Scientist: The target is chicken interferon lambda-3: FPQVTPKKSCSLSKYQFPAPLELKAVWRMKEQFEDIMLLTNRKCNTRLFHRKWDIAELSVPDRITLVEAELDLTITVLTNPTTQRLAETCQQPLAFLTQVQEDLRDCLALEAPSHQPSGKLRHWLQKLKTAKKKETAGCLEASAILHIFQVLNDLRCAAQREDCT

The starting minibinder, 65 residues long, is: MDEFSLEELLEDARNAARLIRNMLRSGGESPEVREAAESMVRFFSAYFRKYGGITEEEFLRRIRQ

Here is the predicted structure of the unmutated complex.
Amino acid sequence: FPQVTPKKSCSLSKYQFPAPLELKAVWRMKEQFEDIMLLTNRKCNTRLFHRKWDIAELSVPDRITLVEAELDLTITVLTNPTTQRLAETCQQPLAFLTQVQEDLRDCLALEAPSHQPSGKLRHWLQKLKTAKKKETAGCLEASAILHIFQVLNDLRCAAQREDCT
Amino acid sequence: MDEFSLEELLEDARNAARLIRNMLRSGGESPEVREAAESMVRFFSAYFRKYGGITEEEFLRRIRQ
């Protein structure tokens, strides 16, 4: 088999589970959002995070690319919250997710600098790009918060690098 | 056994289950909401197993109550 001078590897193992304090911050943010009942009364694209394929089917660089894109959307909406209540509760989650995103970008650059997304991931990324241009800020916000634990599950799978189902 | 730590973990599990029930109650006929709720069950089941040995079956039971 081919021998390549190994690049430095990165460890994402600390992101398999958020620290308890970070989890409680995300939890508090989601509780405030659900209390407003914004999820059921909006005319939004409800299939934004939907995938027919399982993240475990992706290569590790593709998993990292997927989670980075999910975090990019989430960080964008939390940076520009639509209500003062969300603005107050999202600060600690935003700081956590921003650190994760930076680490994912650094890891991808180190381990797979010329990586190109697979076809099914590329299609999904294009869907997300289109939605970011077409959906209202409130709909993107509701969708990102609704699916925040899907993002955390995806992060665990990327961090595990092996079977995560 | 540390009753304080176990009591906190059980309270957190009850609160997570309540969050999922509330979400399903307000939007449970939506496939998107159900998909998100399934993700929360998966996340919290793994989390509470790691920190306190709560099984997925036990967590699901709390959600149904």
């Amino acid at each position: 088999f081919p021998q390549v001078t190994p690049k430095k590897s990165c460890s994402l193992s600390k992101y398999q589970f958020p620290a308890p304090l970070e989890l409680k911050a995300v939890w508090r943010m989601k509780e405030q959002f659900e209390d407003i009942m914004l999820l059921t009364n909006r005319k939004c694209n409800t299939r934004l995070f939907h995938r027919k394929w399982d993240i475990a089917e992706l290569s590790v660089p593709d998993r990292i690319t997927l989670v980075e894109a999910e975090l990019d959307l989430t960080i964008t909406v939390l940076t520009n919250p639509t209500t003062q209540r969300l603005a107050e509760t999202c600060q600690q989650p935003l700081a956590f997710l921003t650190q994760v995103q930076e680490d994912l970008r650094d890891c991808l650059a180190l381990e797979a600098p010329s990586h190109q997304p697979s076809g099914k991931l590329r299609h999904w990324l294009q869907k997300l790009k289109t939605a970011k241009k077409k959906e209202t800020a409130g709909c993107l916000e509701a969708s990102a918060i609704l699916h925040i634990f899907q993002v955390l599950n995806d992060l665990r799978c990327a961090a595990q690098r092996e079977d995560c189902t | 056994m540390d009753e304080f730590s176990l009591e906190e973990l059980l309270e957190d599990a009850r609160n997570a289950a309540r969050l999922i029930r509330n979400m399903l109650r307000s939007g449970g006929e939506s496939p998107e909401v159900r998909e998100a709720a399934e993700s929360m069950v998966r996340f919290f089941s793994a989390y509470f197993r790691k920190y306190g040995g709560i099984t997925e079956e036990e967590f699901l039971r709390r959600i149904r109550q």

Where do they meet?

Colleague: Every structure and outcome here is a model's prediction, untested by experiment. Binder helix 1 lies against target W27, with binder D12 forming a salt bridge to target K24. On helix 2, F43, F44 and Y47 cover a hydrophobic target patch that includes F17, L23 and F149, while binder E32 and E35 reach a polar region around target T46, H50 and H147.

Scientist: What does E32D/S39A do to the binder?

Colleague: It is predicted to bind about as well as the parent, the best design so far. The shorter D32 gives up target H147 and forms a salt bridge with target R47. A39 retains the hydrogen bond to target N153, which uses the backbone. The parent changes only when a step improves on it.

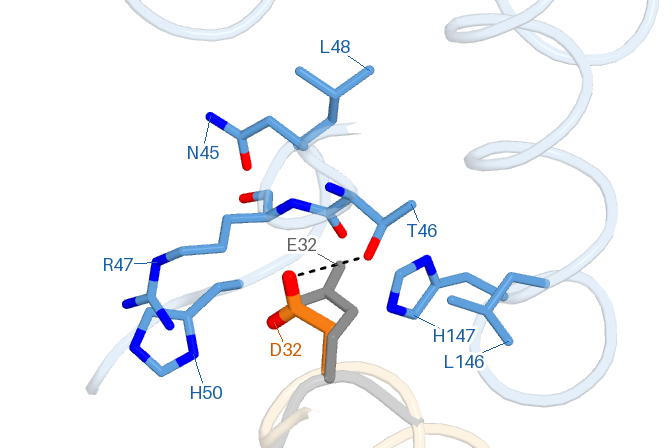
E32D near target T46, R47 and H147, with the old side chain gray, the new one orange and target residues blue. Here and below, any dashes link polar atoms that lie close in one sampled model; the description keeps to bonds found in a majority of the models.

Scientist: And E32D/E35I/Y47I, all on helix 2?

Colleague: Predicted binding is essentially unchanged. I35 touches target H50 but cannot keep the glutamate's hydrogen bond; D32 now bonds to that histidine, perhaps compensating. I47 still meets target F17 and L23.

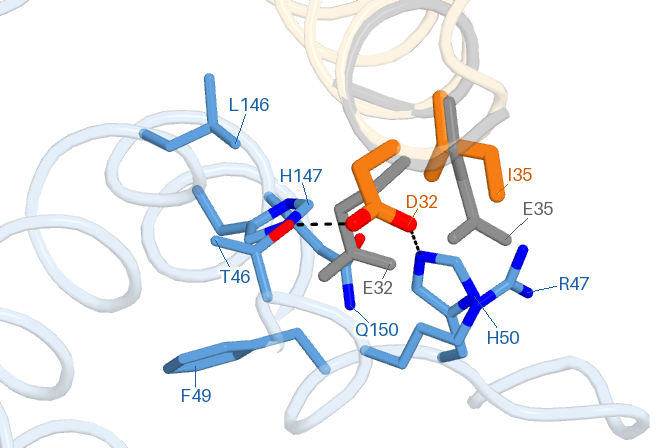
E32D/E35I beside target T46, H50 and H147.

Scientist: What about L19H/M40P?

Colleague: That design is predicted to bind worse. H19 loses the leucine's contacts with target W27 and E31, while P40 keeps target F149 and trades K30 for W27. Proline lacks a backbone amide hydrogen and may distort helix 2, though this step cannot separate the replacements.

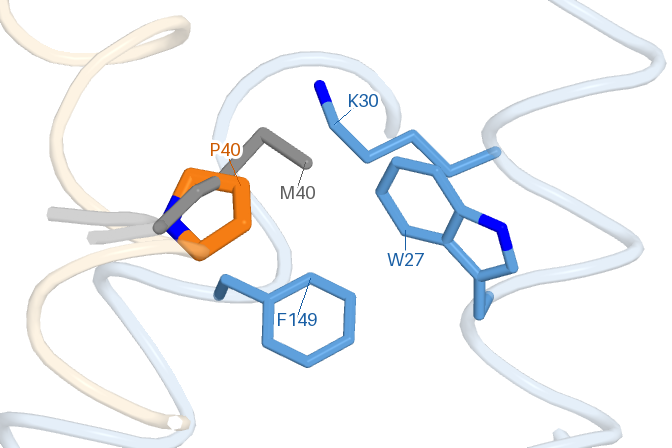
M40P with target W27, K30 and F149.

Scientist: How does M23R/S39M fare?

Colleague: Binding is predicted to be worse. Binder M23 only grazes the target, whereas R23 forms a salt bridge with target D35 and hydrogen bonds to the target backbone. It also brings positive charge near target K30, which may outweigh those gains. M39 keeps the serine's contacts.

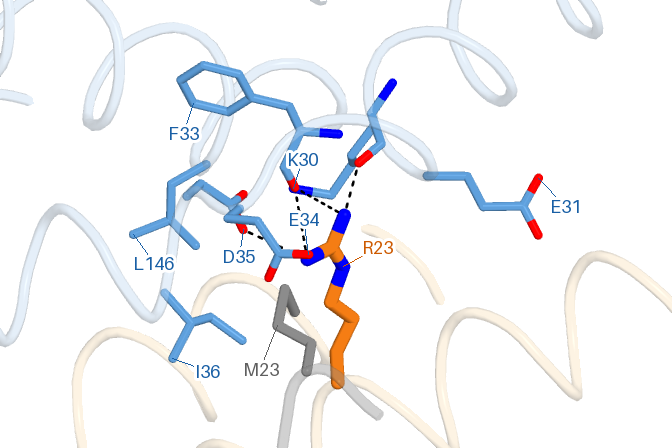
M23R among target K30, F33, D35 and I36.

Scientist: What happens with N15Q/L19I/K50R?

Colleague: Predicted binding stays about level. These conservative replacements keep their target partners: W27 for Q15, W27 and E31 for I19, and F17 for R50. Q15 adds a hydrogen bond to target E31, with no evident net benefit.

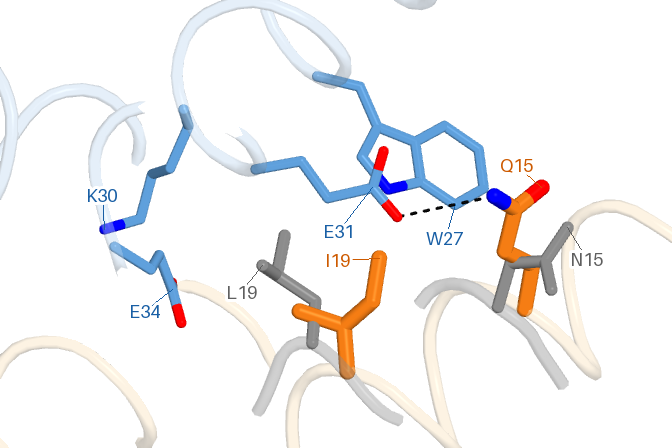
N15Q/L19I beside target W27 and E31.

Scientist: And S26A/K50R?

Colleague: It is expected to bind much like the parent. On helix 1, S26 brushes target M37, while A26 rests against target L38. R50 lies on target F17, as the lysine does.

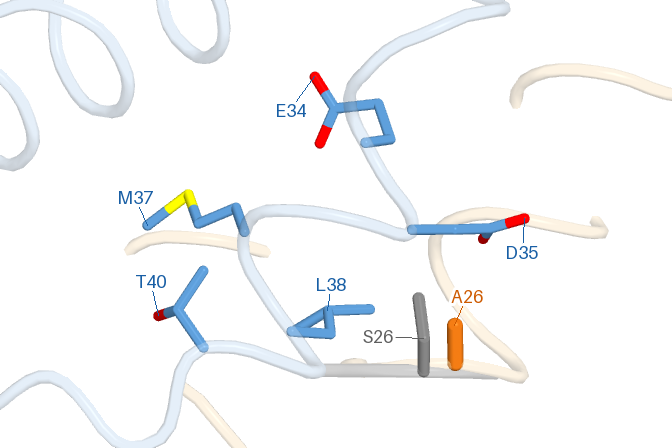
S26A near target M37 and L38.

Scientist: What does N15S/E32D give?

Colleague: No real change in predicted binding. The smaller S15 still reaches target W27. D32 stays against target T46 and H147, exchanging a hydrogen bond to that histidine for one to the backbone of target R47.

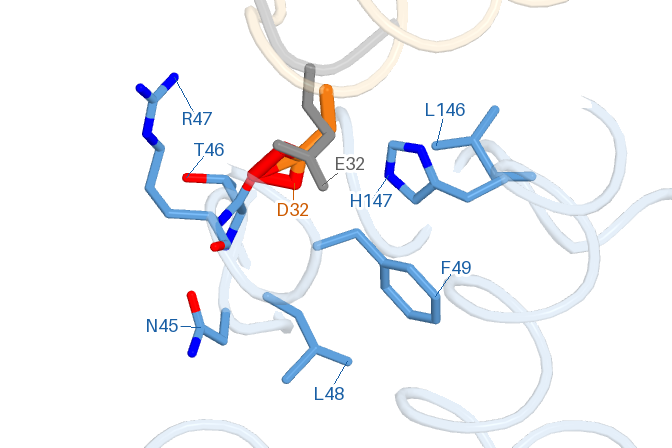
E32D with target T46, R47 and H147.

Scientist: What about D12F/K50R?

Colleague: This design is predicted to bind better and becomes the parent. F12 sacrifices the salt bridge with target K24 but lies against target L23 and W27, plausibly extending the hydrophobic interface along helix 1. Binder F4 also gains target L23 and K24. R50 stays on target F17, and since K50R appears in earlier neutral steps, F12 is the likelier cause, though it is not isolated.

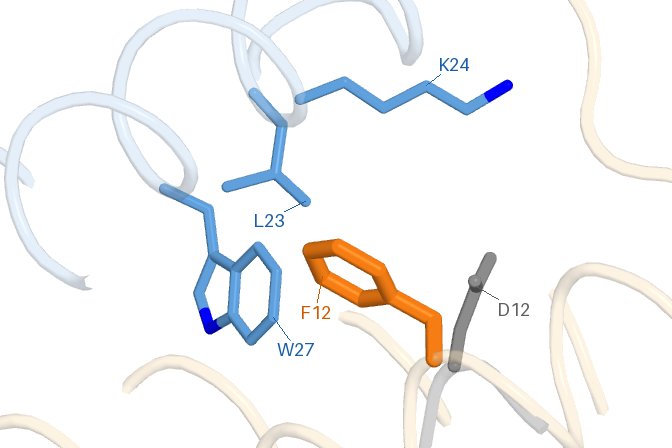
D12F beside target L23, K24 and W27.

Scientist: How does D2V/M23L compare with that parent?

Colleague: The prediction is for worse binding. In the binder's opening loop, V2 loses the aspartate's hydrogen bond to the backbone of target L21, and F4 leaves target L23. L23 on the binder gains target I36 and L146, so added hydrophobic contact does not guarantee improvement.

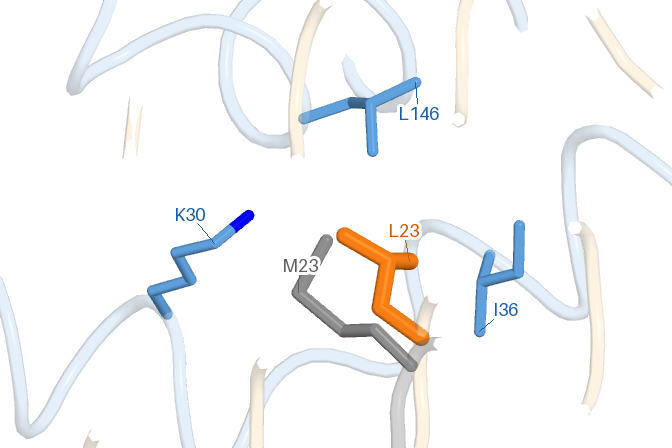
M23L near target K30, I36 and L146.

Scientist: And D2F/E32S?

Colleague: It is predicted to bind about equally well. F2 also loses the bond to target L21, so that loss alone seems not to explain the previous step. S32 hydrogen-bonds to target T46 but gives up target R47, L146 and H147, suggesting some tolerance here.

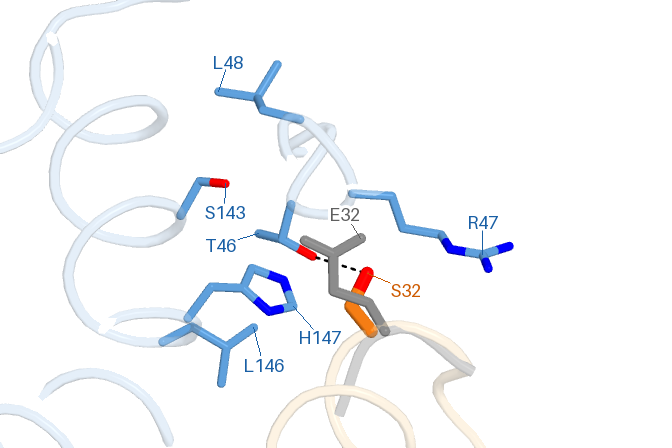
E32S with target T46, R47 and H147.

Scientist: What comes of D2N/L19E/E35D?

Colleague: Predicted binding hardly moves. N2 has no lasting target contact, D35 loses the hydrogen bond to target H50, and E19 keeps target W27 while approaching the like-charged target E31. The contacts don't explain why this costs so little.

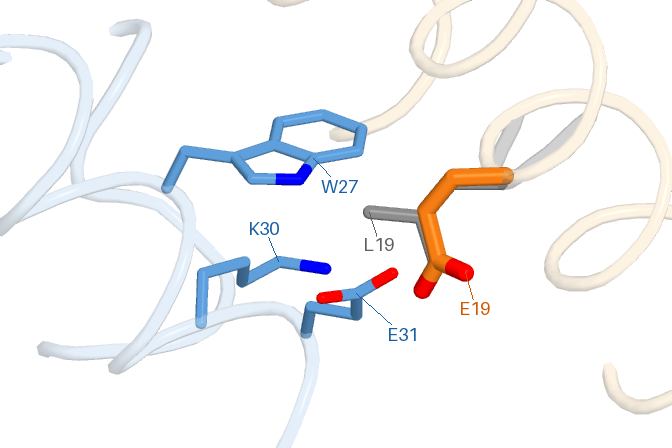
L19E beside target W27, K30 and E31.

Scientist: What about F4E/F43L/R50H?

Colleague: That combination is predicted to bind worse. E4 abandons the phenylalanine's contacts with target P20, L23 and K24. L43 keeps target F149 and L152 and adds N153, but no longer reaches P18 or L23. H50 remains on target F17. Removing these two rings probably leaves the hydrophobic patch less well covered.

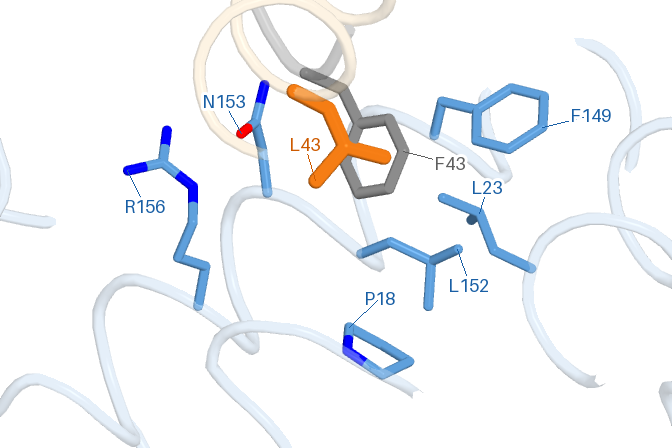
F43L among target P18, L23, F149 and L152.

Scientist: And L19Y/E35L/S39F?

Colleague: It is predicted to bind far worse. In the parent, these positions meet target W27, H50, and Q150 with N153, respectively. The variant cannot be placed reliably, so its contacts offer no explanation. Crowding by the new rings is possible, but only a guess.

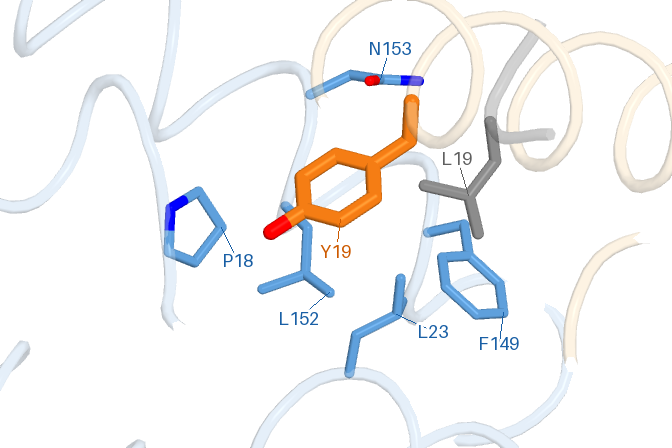
L19Y, with the old binder overlaid on the new pose, and target P18, L23 and F149.

Scientist: How does E32D/M40E/R62M fare?

Colleague: It is predicted to bind slightly better and takes over as parent. E40 keeps the methionine's contacts with target K30 and F149 and adds a salt bridge to that lysine. D32 leaves target L146 and H147 and pairs with target R47. M62, on helix 3, has no stable target contact, like the arginine before it. Charge matching may explain the gain, though earlier steps containing E32D are neutral.

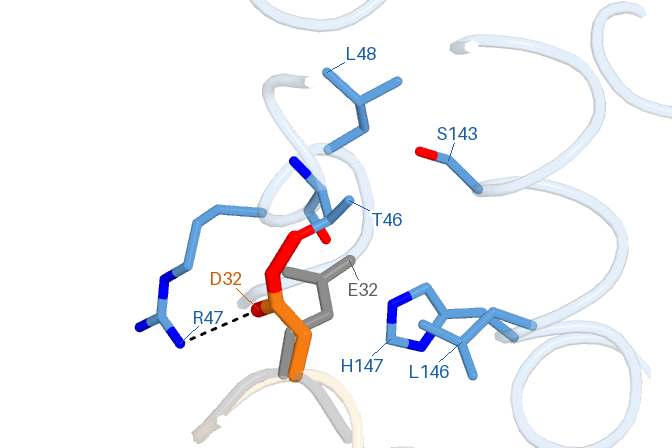
E32D near target T46, R47, L146 and H147.

Scientist: What happens with F12D/E40M/R50E?

Colleague: Worse binding is predicted. D12 restores the salt bridge with target K24 but loses target L23 and W27. M40 cannot pair its neutral side chain with the charge of target K30, and E50 still touches target F17. This fits a role for F12 and E40 without separating them.

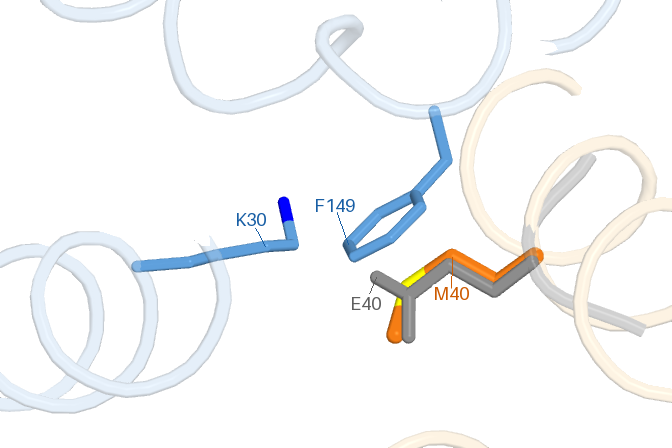
E40M beside target K30 and F149.

Scientist: And F4L/F12D/R50K?

Colleague: This one is also predicted to bind worse. L4 keeps target P20 but loses K24, and K50 stays on target F17. D12 meets target K24 and W27 but misses L23, again suggesting that a ring serves better than a salt bridge here. Binder D32 and E35 also lose their salt bridges to target R47.

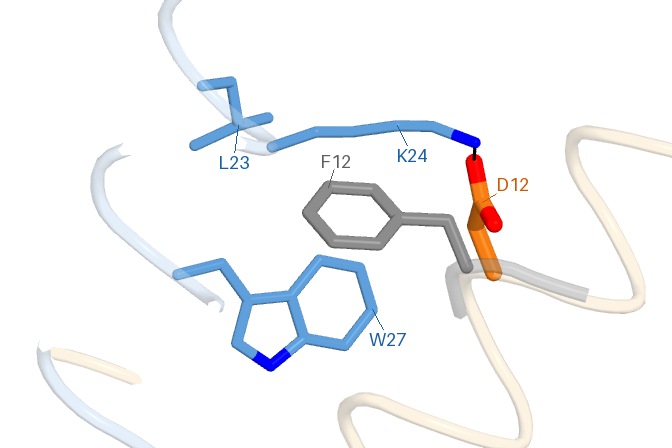
F12D with target L23, K24 and W27.

Scientist: What does L19H/F43Y/R50H do?

Colleague: Predicted binding is slightly better, making it the parent. H19 keeps target W27 and E31 and adds K30. Y43 loses target P18 but retains the phenylalanine's other partners, and H50 stays against target F17. No single replacement can take the credit. Since H19 is accommodated here, proline looks the likelier problem in L19H/M40P.

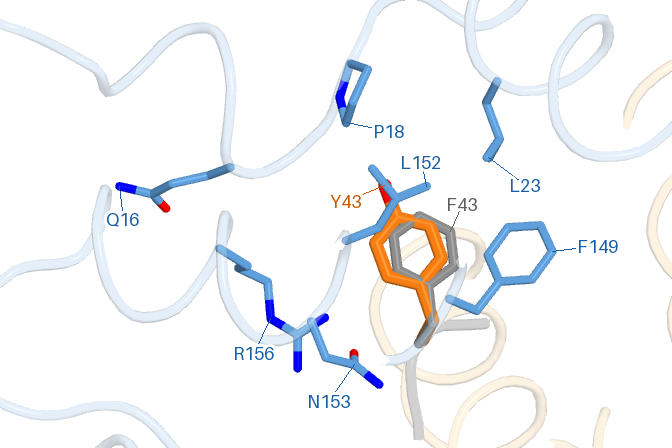
F43Y among target L23, F149, L152 and N153.

Scientist: What about H19E/S26R/H50R?

Colleague: It is predicted to bind worse. E19 forms a salt bridge with target K30 but sits near the negative target E34. R26 goes from grazing target M37 to pairing with target D35, and R50 keeps target F17. Elsewhere, binder D32 and S39 lose packing against target T46 and F149, respectively. Repulsion may contribute, but E19 is tolerated in an earlier step, so the cause is uncertain.

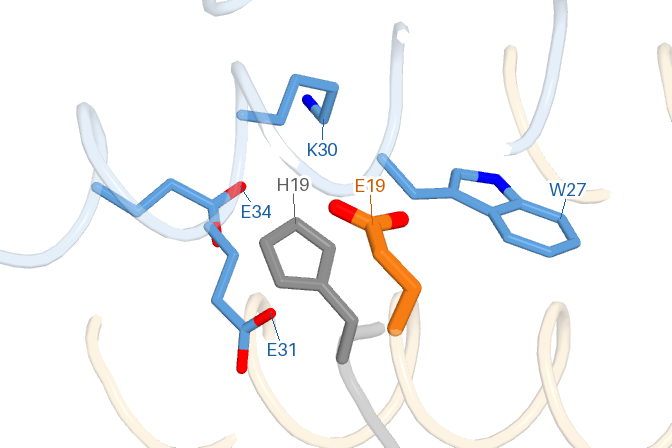
H19E beside target W27, K30, E31 and E34.

Scientist: Which design comes out best overall?

Colleague: The one carrying D12F/L19H/E32D/M40E/F43Y/K50H/R62M. It is predicted to bind far better than the start, with a confidently modelled interface. Its sequence is: MDEFSLEELLEFARNAARHIRNMLRSGGESPDVREAAESEVRYFSAYFRHYGGITEEEFLRMIRQ

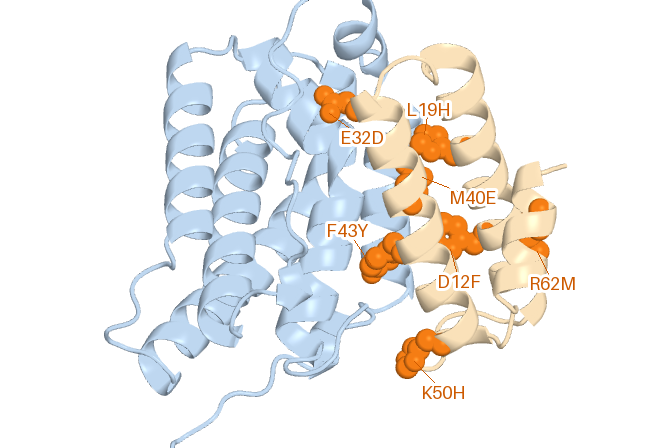
The whole final complex, with the target pale blue, the binder pale orange and side chains that differ from the start as orange spheres.

Scientist: So what does this target want from a binder?

Colleague: The predictions favor aromatic cover for its hydrophobic patch: binder F12 and F44 against target L23 and W27, phenylalanine or tyrosine at 43 against target F149 and L152, and binder F4 beside target P20. Binder Y47 and Y51 cover target F17, although isoleucine is tolerated at 47. Position 50 accepts lysine, arginine or histidine, and position 19 accepts several side chains that maintain contact with target W27.

Beyond that patch, they modestly favor acidic side chains at binder 32 and 40, facing target R47 and K30. They disfavor designs that strip the rings from 4, 12 or 43, put proline in helix 2, place arginine at 23 or 26, or combine L19Y/E35L/S39F. Because the replacements come in groups, each single-position preference remains an inference.